# Designing a nanobody against a CBS domain protein

The target, a CBS domain-containing protein from an Armatimonadota bacterium: MNLSEIMTKELVTCTADETLTQAAKKMGDANVGSCPVVEGEQLVGLLTDRDIATRAVAKGLDPSTTKVSQVMTRDVITGHPQMSIEDACELLSENQIRRLPVVEGKKLVGFVALADLAIDVDEEEMVAETLHKISMPSKW

The starting binder, a 116-residue nanobody: QVQLQESGGGLVQAGGSLRLSCVASGRSISDDLMVWFRQAPGKERKFVAAIYEERTRYAESVKGRFTISRDNAKNTVHLQMNSLKPEDTAVYYCHSIDQNRNRDYWGKGTQVTVSS

Co-folded model of the target and the binder:
Amino acid sequence: MNLSEIMTKELVTCTADETLTQAAKKMGDANVGSCPVVEGEQLVGLLTDRDIATRAVAKGLDPSTTKVSQVMTRDVITGHPQMSIEDACELLSENQIRRLPVVEGKKLVGFVALADLAIDVDEEEMVAETLHKISMPSKW
Amino acid sequence: QVQLQESGGGLVQAGGSLRLSCVASGRSISDDLMVWFRQAPGKERKFVAAIYEERTRYAESVKGRFTISRDNAKNTVHLQMNSLKPEDTAVYYCHSIDQNRNRDYWGKGTQVTVSS
Repeated sequence: MNLSEIMTKELVTCTADETLTQAAKKMGDANVGSCPVVEGEQLVGLLTDRDIATRAVAKGLDPSTTKVSQVMTRDVITGHPQMSIEDACELLSENQIRRLPVVEGKKLVGFVALADLAIDVDEEEMVAETLHKISMPSKW
Repeated sequence: QVQLQESGGGLVQAGGSLRLSCVASGRSISDDLMVWFRQAPGKERKFVAAIYEERTRYAESVKGRFTISRDNAKNTVHLQMNSLKPEDTAVYYCHSIDQNRNRDYWGKGTQVTVSS
């Protein structure tokens, strides 16, 4: 079983050129704390509510004129469609993330959510270990 | 402040039943992955059951005996535990995973003791 079999293909995304206000509204309307940033179909970054708080608001930047590209995280942890479920679970737990963008080349094609792994994957011991590791306090 | 409060634990004889509740305050858990864990003395915390939307998953050791359910109107998750065995003795923890915001929350736990 690989990520292409369980990934969600409908995505809420931001563009690098839109303002933080526009992106934050989109994130709020979708009830998400992070938003993949695309140029065309290519993944170029990830914008989180923490990025907005710590890199814009804390520095006095105006979110109505500050662009997503100015504060986004550029090194994004990703999977690929043929990646095994085991490798995806390891990425989620090691990086303490609960949603994994899936790229084919640089093209964003979906994401995998922890809930889909926890409920739909027929690998009881792997799922249980993943849930346990993600639930541990981060040393970071 | 988000809080999870478990209740419904206690002492019960083998073969008996208990119904655990986990009530959340501070935010809605309707979109969360909700998980019950348990921890026996001197052992690691173990997965028991999970629910996301209407879909459920159970550890093999409890399948057919335990039922997880959710009441979104009361912001509550339940664990119905039937045919209890002494090996079910543990502290049961409610765990809420907000995967959209990459955050999670733990309850304080409720003790379940099953006597012979």

Residues are numbered sequentially along each chain, not by an antibody convention. The site includes the target's helical residues L114 to D120 and E124 to S135, along with loops around N31 and R98. The binder meets it with all three CDRs and part of its framework.

All structures and effects on binding described here are computed predictions, not measurements. Each variant changes the reference, meaning the best design so far, and is compared with it.

## 1. Y52L and H95S

The first variant changes Y to L at position 52 and H to S at position 95. In CDR2, Y52 rests against target A115 and I119; in CDR3, H95 touches and hydrogen-bonds to target S135.

The pair yields a binder predicted to grip the target less firmly than the reference. L52 keeps both neighbours, but S95 makes no lasting contact. Several packing contacts disappear elsewhere, although binder R101 gains a salt bridge to target D49. Serine may be too short to reach S135, but either change could be responsible.

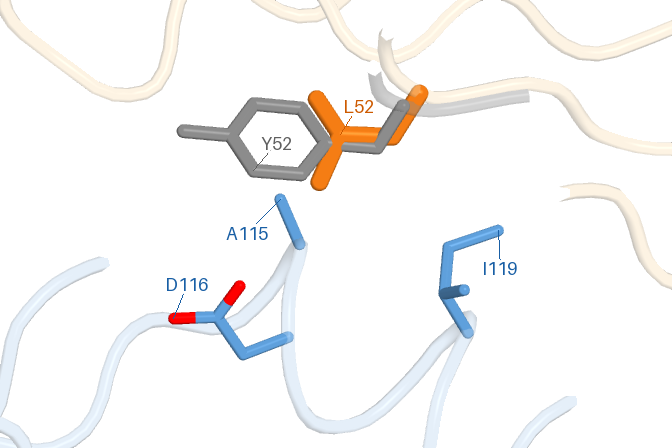
Y52L beside target A115, D116 and I119, with the old side chain in gray, the new one in orange and target residues in blue. Throughout, dashed lines are the polar contacts of just the one model drawn; the text goes by what most predictions agree on, which may be fewer bonds.

## 2. A59V and N100R

Next come A to V at position 59 and N to R at position 100. A59, in CDR2, only grazes target E124. N100, in CDR3, lies against target V32 and hydrogen-bonds to the backbone of N31 and G33.

The modelled interaction gains strength, and this variant becomes the reference. V59 still only grazes E124, while R100 keeps the V32 contact and the backbone bond to G33 but loses the bond to N31. These contacts do not explain the gain, and neither change can be credited alone.

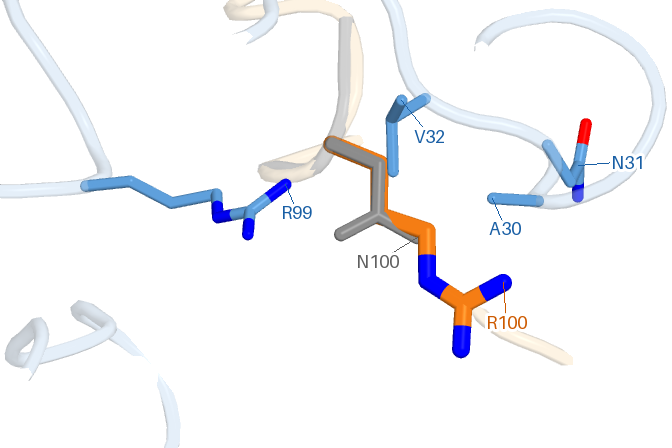
N100R beside target A30, N31, V32 and R99.

## 3. Q99L and N102D

Two CDR3 residues change: Q to L at position 99 and N to D at position 102. Q99 touches target A115 and hydrogen-bonds to the backbone of L114 and A115. N102 lies against target I97 and hydrogen-bonds to R98 and to the backbone of Q96 and R98.

This variant should bind far less tightly than the reference. L99 touches target L114 and A115 without hydrogen bonds. D102 still meets target R98 and bonds to its backbone, but loses the other links. Both changes remove an amide that can donate hydrogen bonds, a plausible shared cost.

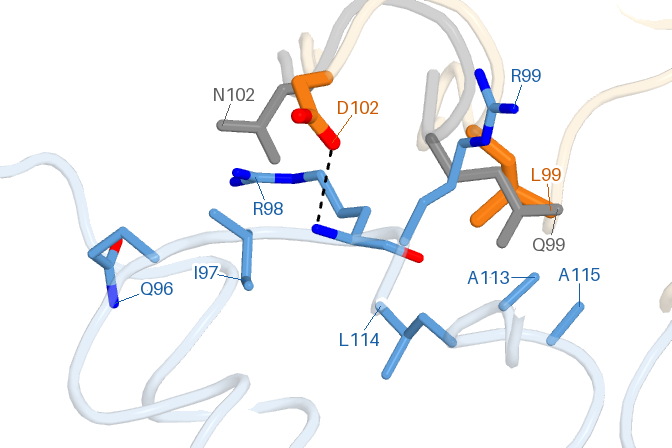
Q99L and N102D among target Q96 to R99 and A113 to A115.

## 4. R101L

The change is R to L at position 101, in CDR3, where arginine hydrogen-bonds to target N31.

The interface is predicted to bind worse. Leucine settles against target V32, but its side chain cannot form hydrogen bonds. The new nonpolar contact apparently fails to repay the lost link to N31.

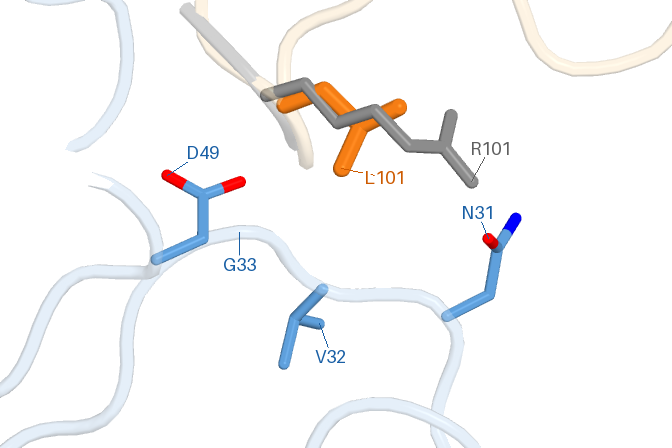
R101L near target N31, V32, G33 and D49.

## 5. I51L

In CDR2, the change is I to L at position 51, a residue in marginal contact with target I119.

Predicted affinity is essentially unchanged, and the reference stays. Leucine is just as peripheral, so exchanging these similar hydrophobic side chains probably alters little that the target meets.

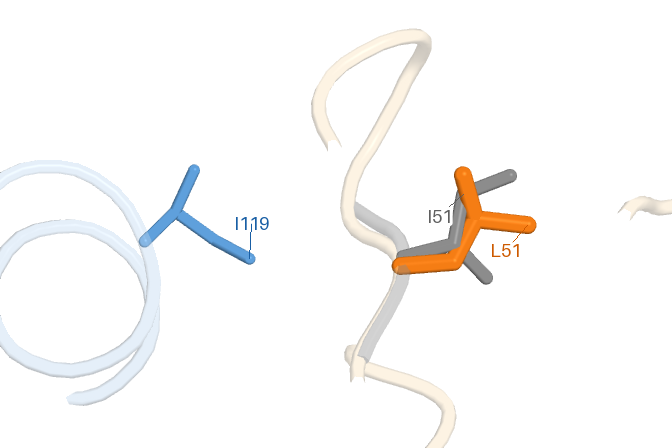
I51L near target I119.

## 6. Q99V

This variant changes Q to V at position 99, where glutamine bonds to the backbone of target L114 and A115.

Computed affinity decreases relative to the reference. Valine touches target R98 and makes neither hydrogen bond. Leucine also lost these bonds in variant 3, and this single change suggests that the position needs a polar group able to reach the helix backbone.

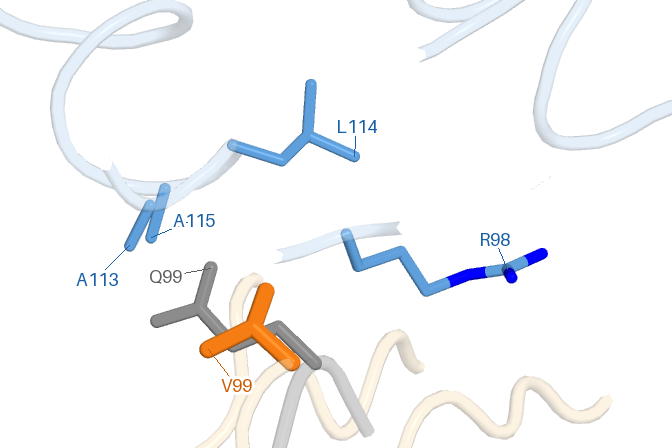
Q99V near target R98, A113, L114 and A115.

## 7. A50S and V59L

The changes, both in CDR2, are A to S at position 50 and V to L at position 59. A50 brushes target I119, and V59 brushes target E124.

They yield a binder expected to grip far less firmly. S50 makes only faint contact with target L131, and L59 has no consistent partner. Elsewhere, binder L33 loses target A115 and I119, and binder F37 loses target L131. One or both changes may disturb how the hydrophobic face sits on the helices.

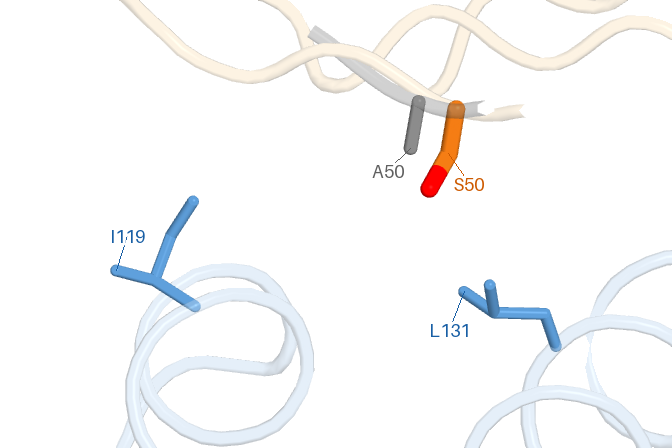
A50S near target I119 and L131.

## 8. L33F and R103N

Here the changes are L to F at position 33 and R to N at position 103. L33, in CDR1, nestles among target L114, A115, A118 and I119. R103, in CDR3, lies at the fringe of target D49 and R98.

The predicted interaction loses strength. F33 keeps leucine's partners and adds target L131, while N103 has no stable contact. Binder F47 loses target A128, however, and binder Y52 loses target I119. The larger ring may displace its neighbours, though the change at 103 could also contribute.

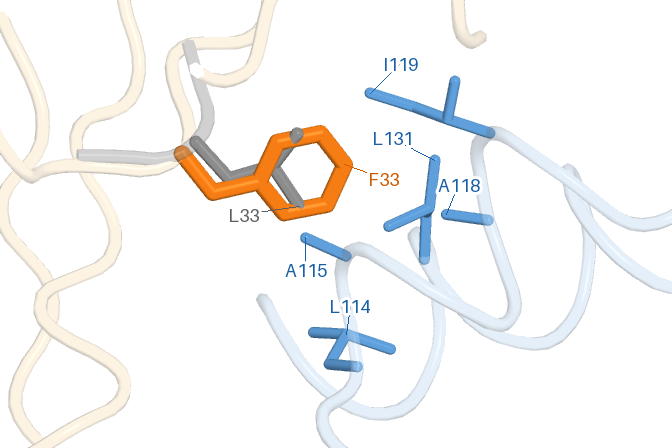
L33F among target L114, A115, A118, I119 and L131.

## 9. D31S

The change is D to S at position 31, a CDR1 residue with no persistent target contact.

This variant should bind about as well as the reference, which is retained. Serine finds no partner either, so the negative charge here seems to matter little.

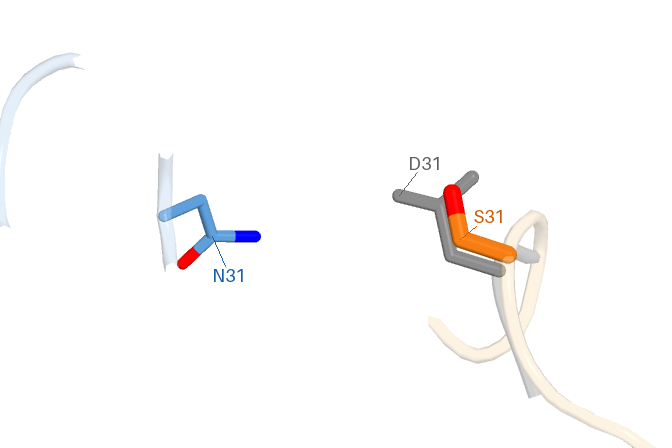
Binder D31S near target N31.

## 10. R101Y

This variant changes R to Y at position 101, replacing the arginine that bonds to target N31.

The modelled interface binds much the same, so the reference stays. Tyrosine keeps the N31 bond, adds one to the backbone of target V32, and lies along N31, V32 and G33. Binder R100 loses its contact with V32. Keeping the N31 bond may explain why tyrosine is tolerated better than leucine, but the extra contacts bring no clear gain.

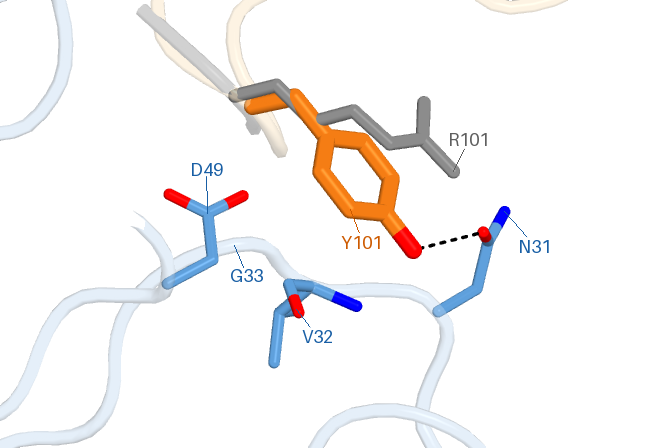
R101Y near target N31, V32, G33 and D49.

## 11. N102Y

The change is N to Y at position 102, where asparagine ties CDR3 to target Q96, I97 and R98.

Predicted affinity is greatly reduced. The variant has no reliable modelled pose, so its contacts cannot be interpreted. A bulky ring may be unable to fit where the small amide makes its hydrogen bonds.

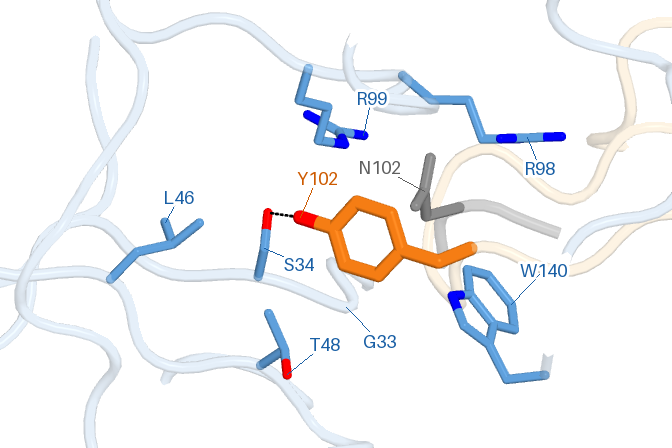
N102Y with target residues including G33, S34, R98 and R99.

## 12. Y52T and H95G

The changes are Y to T at position 52 and H to G at position 95. Y52 covers target A115 and I119, and H95 bonds to target S135.

Computed affinity decreases sharply. T52 keeps only I119, and G95 has no regular contact. Binder L33 also loses target I119, while binder Q99 gains contact with target L114. As in variant 1, shrinking both residues probably leaves the interface underfilled, but their separate contributions remain unknown.

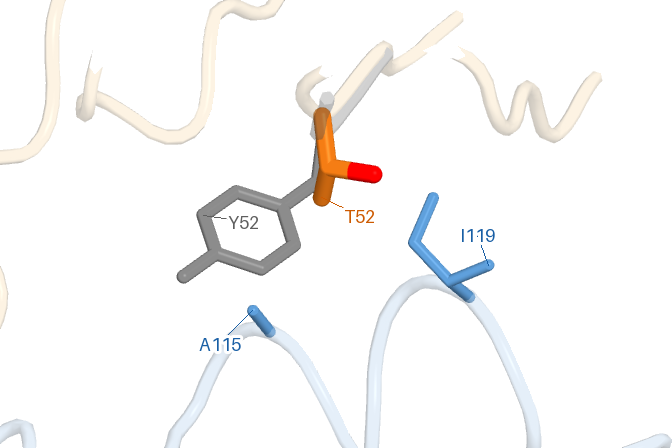
Y52T near target A115 and I119.

## 13. R101A

The change is R to A at position 101, the CDR3 partner of target N31.

It yields a binder predicted to grip less firmly than the reference. Alanine only skims target G33. Like leucine, it gives up the N31 hydrogen bond, which supports the inference that this bond is useful.

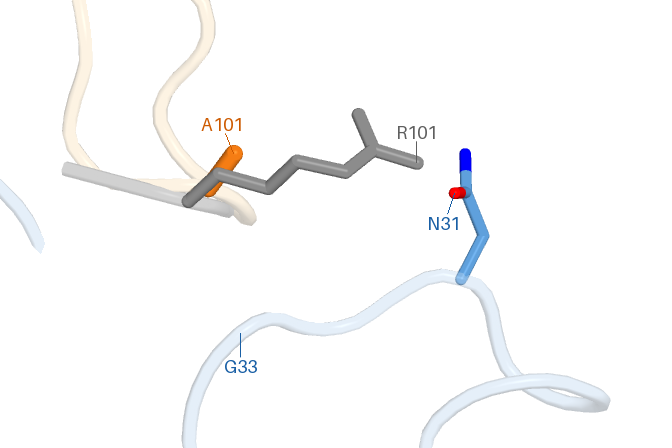
R101A near target N31 and G33.

## 14. R101H

This variant changes R to H at position 101, again replacing the arginine bonded to target N31.

The predicted interaction gains strength, and the variant becomes the reference. Histidine keeps the hydrogen bond and lies against target N31, V32 and G33, while binder R100 loses contact with V32. A compact polar ring may suit this loop by combining bonding with close packing. Tyrosine makes similar contacts, however, so contacts alone do not explain histidine's advantage.

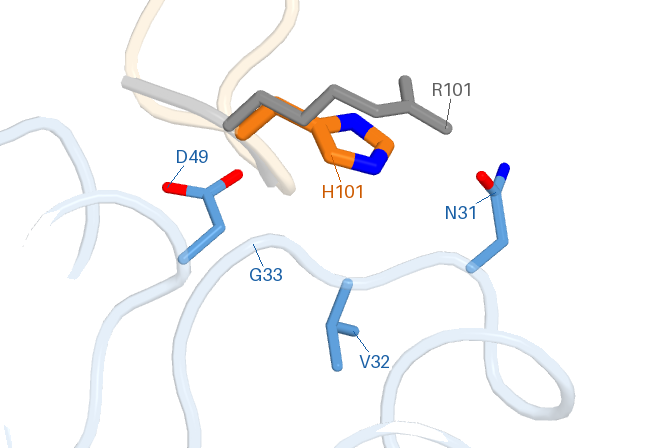
R101H near target N31, V32, G33 and D49.

## 15. R100N and H101R

Two changes restore starting residues: R to N at position 100 and H to R at position 101. In the reference, R100 bonds to the backbone of target A30 and G33, and H101 bonds to target N31 while covering N31 to G33.

This variant should bind far less tightly. N100 keeps the G33 bond and touches target V32, but lacks the A30 bond. R101 keeps the N31 bond but packs only against G33. The R100 and H101 pair appears to fit this loop better, and V59, which remains, does not make up for their loss.

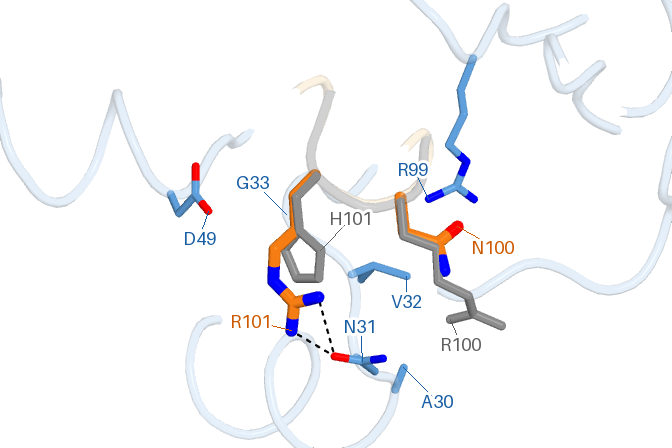
R100N and H101R near target A30 to G33, D49 and R99.

## 16. Y58T

In CDR2, the change is Y to T at position 58, which has only glancing contact with target E124.

The interface is predicted to bind better, making this the reference. Threonine remains marginal itself, but binder R57 now rests against target I119 and binder V59 against target E124. The benefit is probably indirect, with the smaller residue letting its neighbours settle closer.

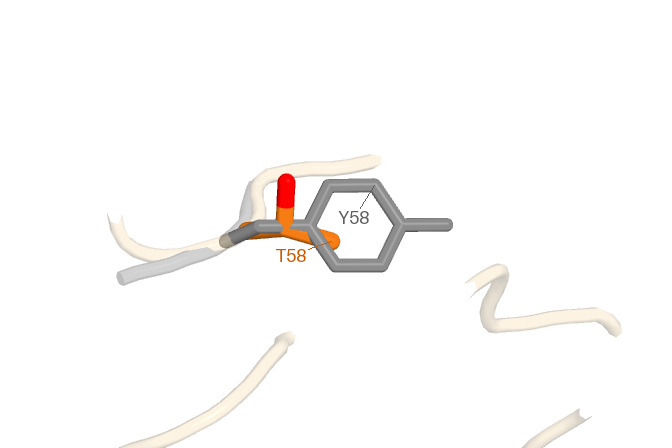
Y58T, with no target residue close enough to be drawn.

## 17. R55Y

The change is R to Y at position 55. This CDR2 arginine forms salt bridges with target D116 and D120 and leans on I119.

Predicted affinity is greatly reduced, and the reference stays. Tyrosine retains I119 but has no charge to pair with the aspartates. Binder R57 also loses target I119, and binder R45 loses target M136. The missing salt bridges are the likeliest cause.

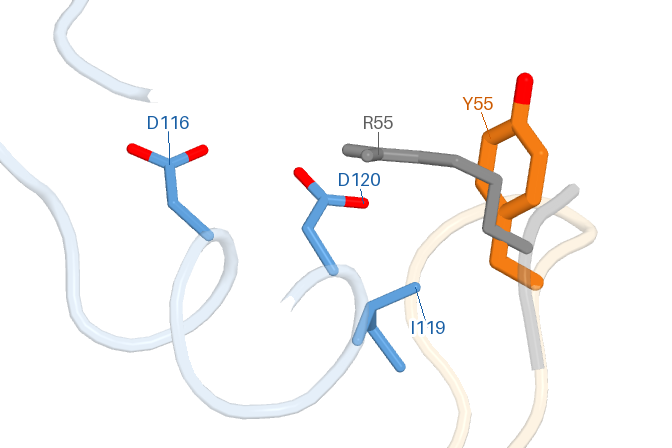
R55Y beside target D116, I119 and D120.

## What the target wants from a binder

The best design is variant 16, carrying Y58T, A59V, N100R and R101H. It has a confidently modelled interface and is predicted to bind far better than the starting binder.

Its sequence: QVQLQESGGGLVQAGGSLRLSCVASGRSISDDLMVWFRQAPGKERKFVAAIYEERTRTVESVKGRFTISRDNAKNTVHLQMNSLKPEDTAVYYCHSIDQRHNRDYWGKGTQVTVSS

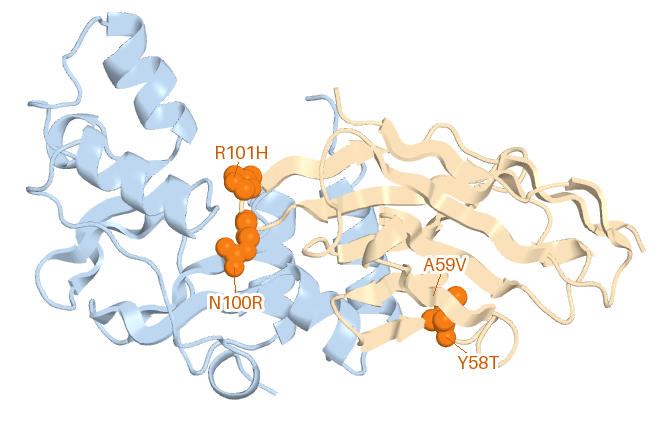
The final complex, with the target in pale blue, the binder in pale orange and the changed side chains as orange spheres.

The predictions favor a hydrophobic face, formed by binder L33, F37, F47 and Y52, against the target helices around A115, I119 and L131. Beside it, they favor a positive side chain at binder position 55 for target D116 and D120, and threonine over tyrosine at binder position 58.

In CDR3, they favor hydrogen-bonding side chains: Q99 for the backbone of target L114 and A115, and the small amide of N102 for target Q96 and R98. The target's A30 to G33 loop is best served by binder R100 with the compact polar ring of H101. Binder H95 and W106 hold target S135, and binder D104 pairs with target R98, although none of these three is changed alone.

Conversely, the predictions argue against aliphatic residues at binder positions 99 and 101, a bulky ring at 102, losing the charge at 55, and shrinking 52 and 95 together. They also disfavor the pairs A50S with V59L and L33F with R103N, both of which loosen the hydrophobic face. Binder positions 31 and 51 tolerate the changes tried, without predicted gain.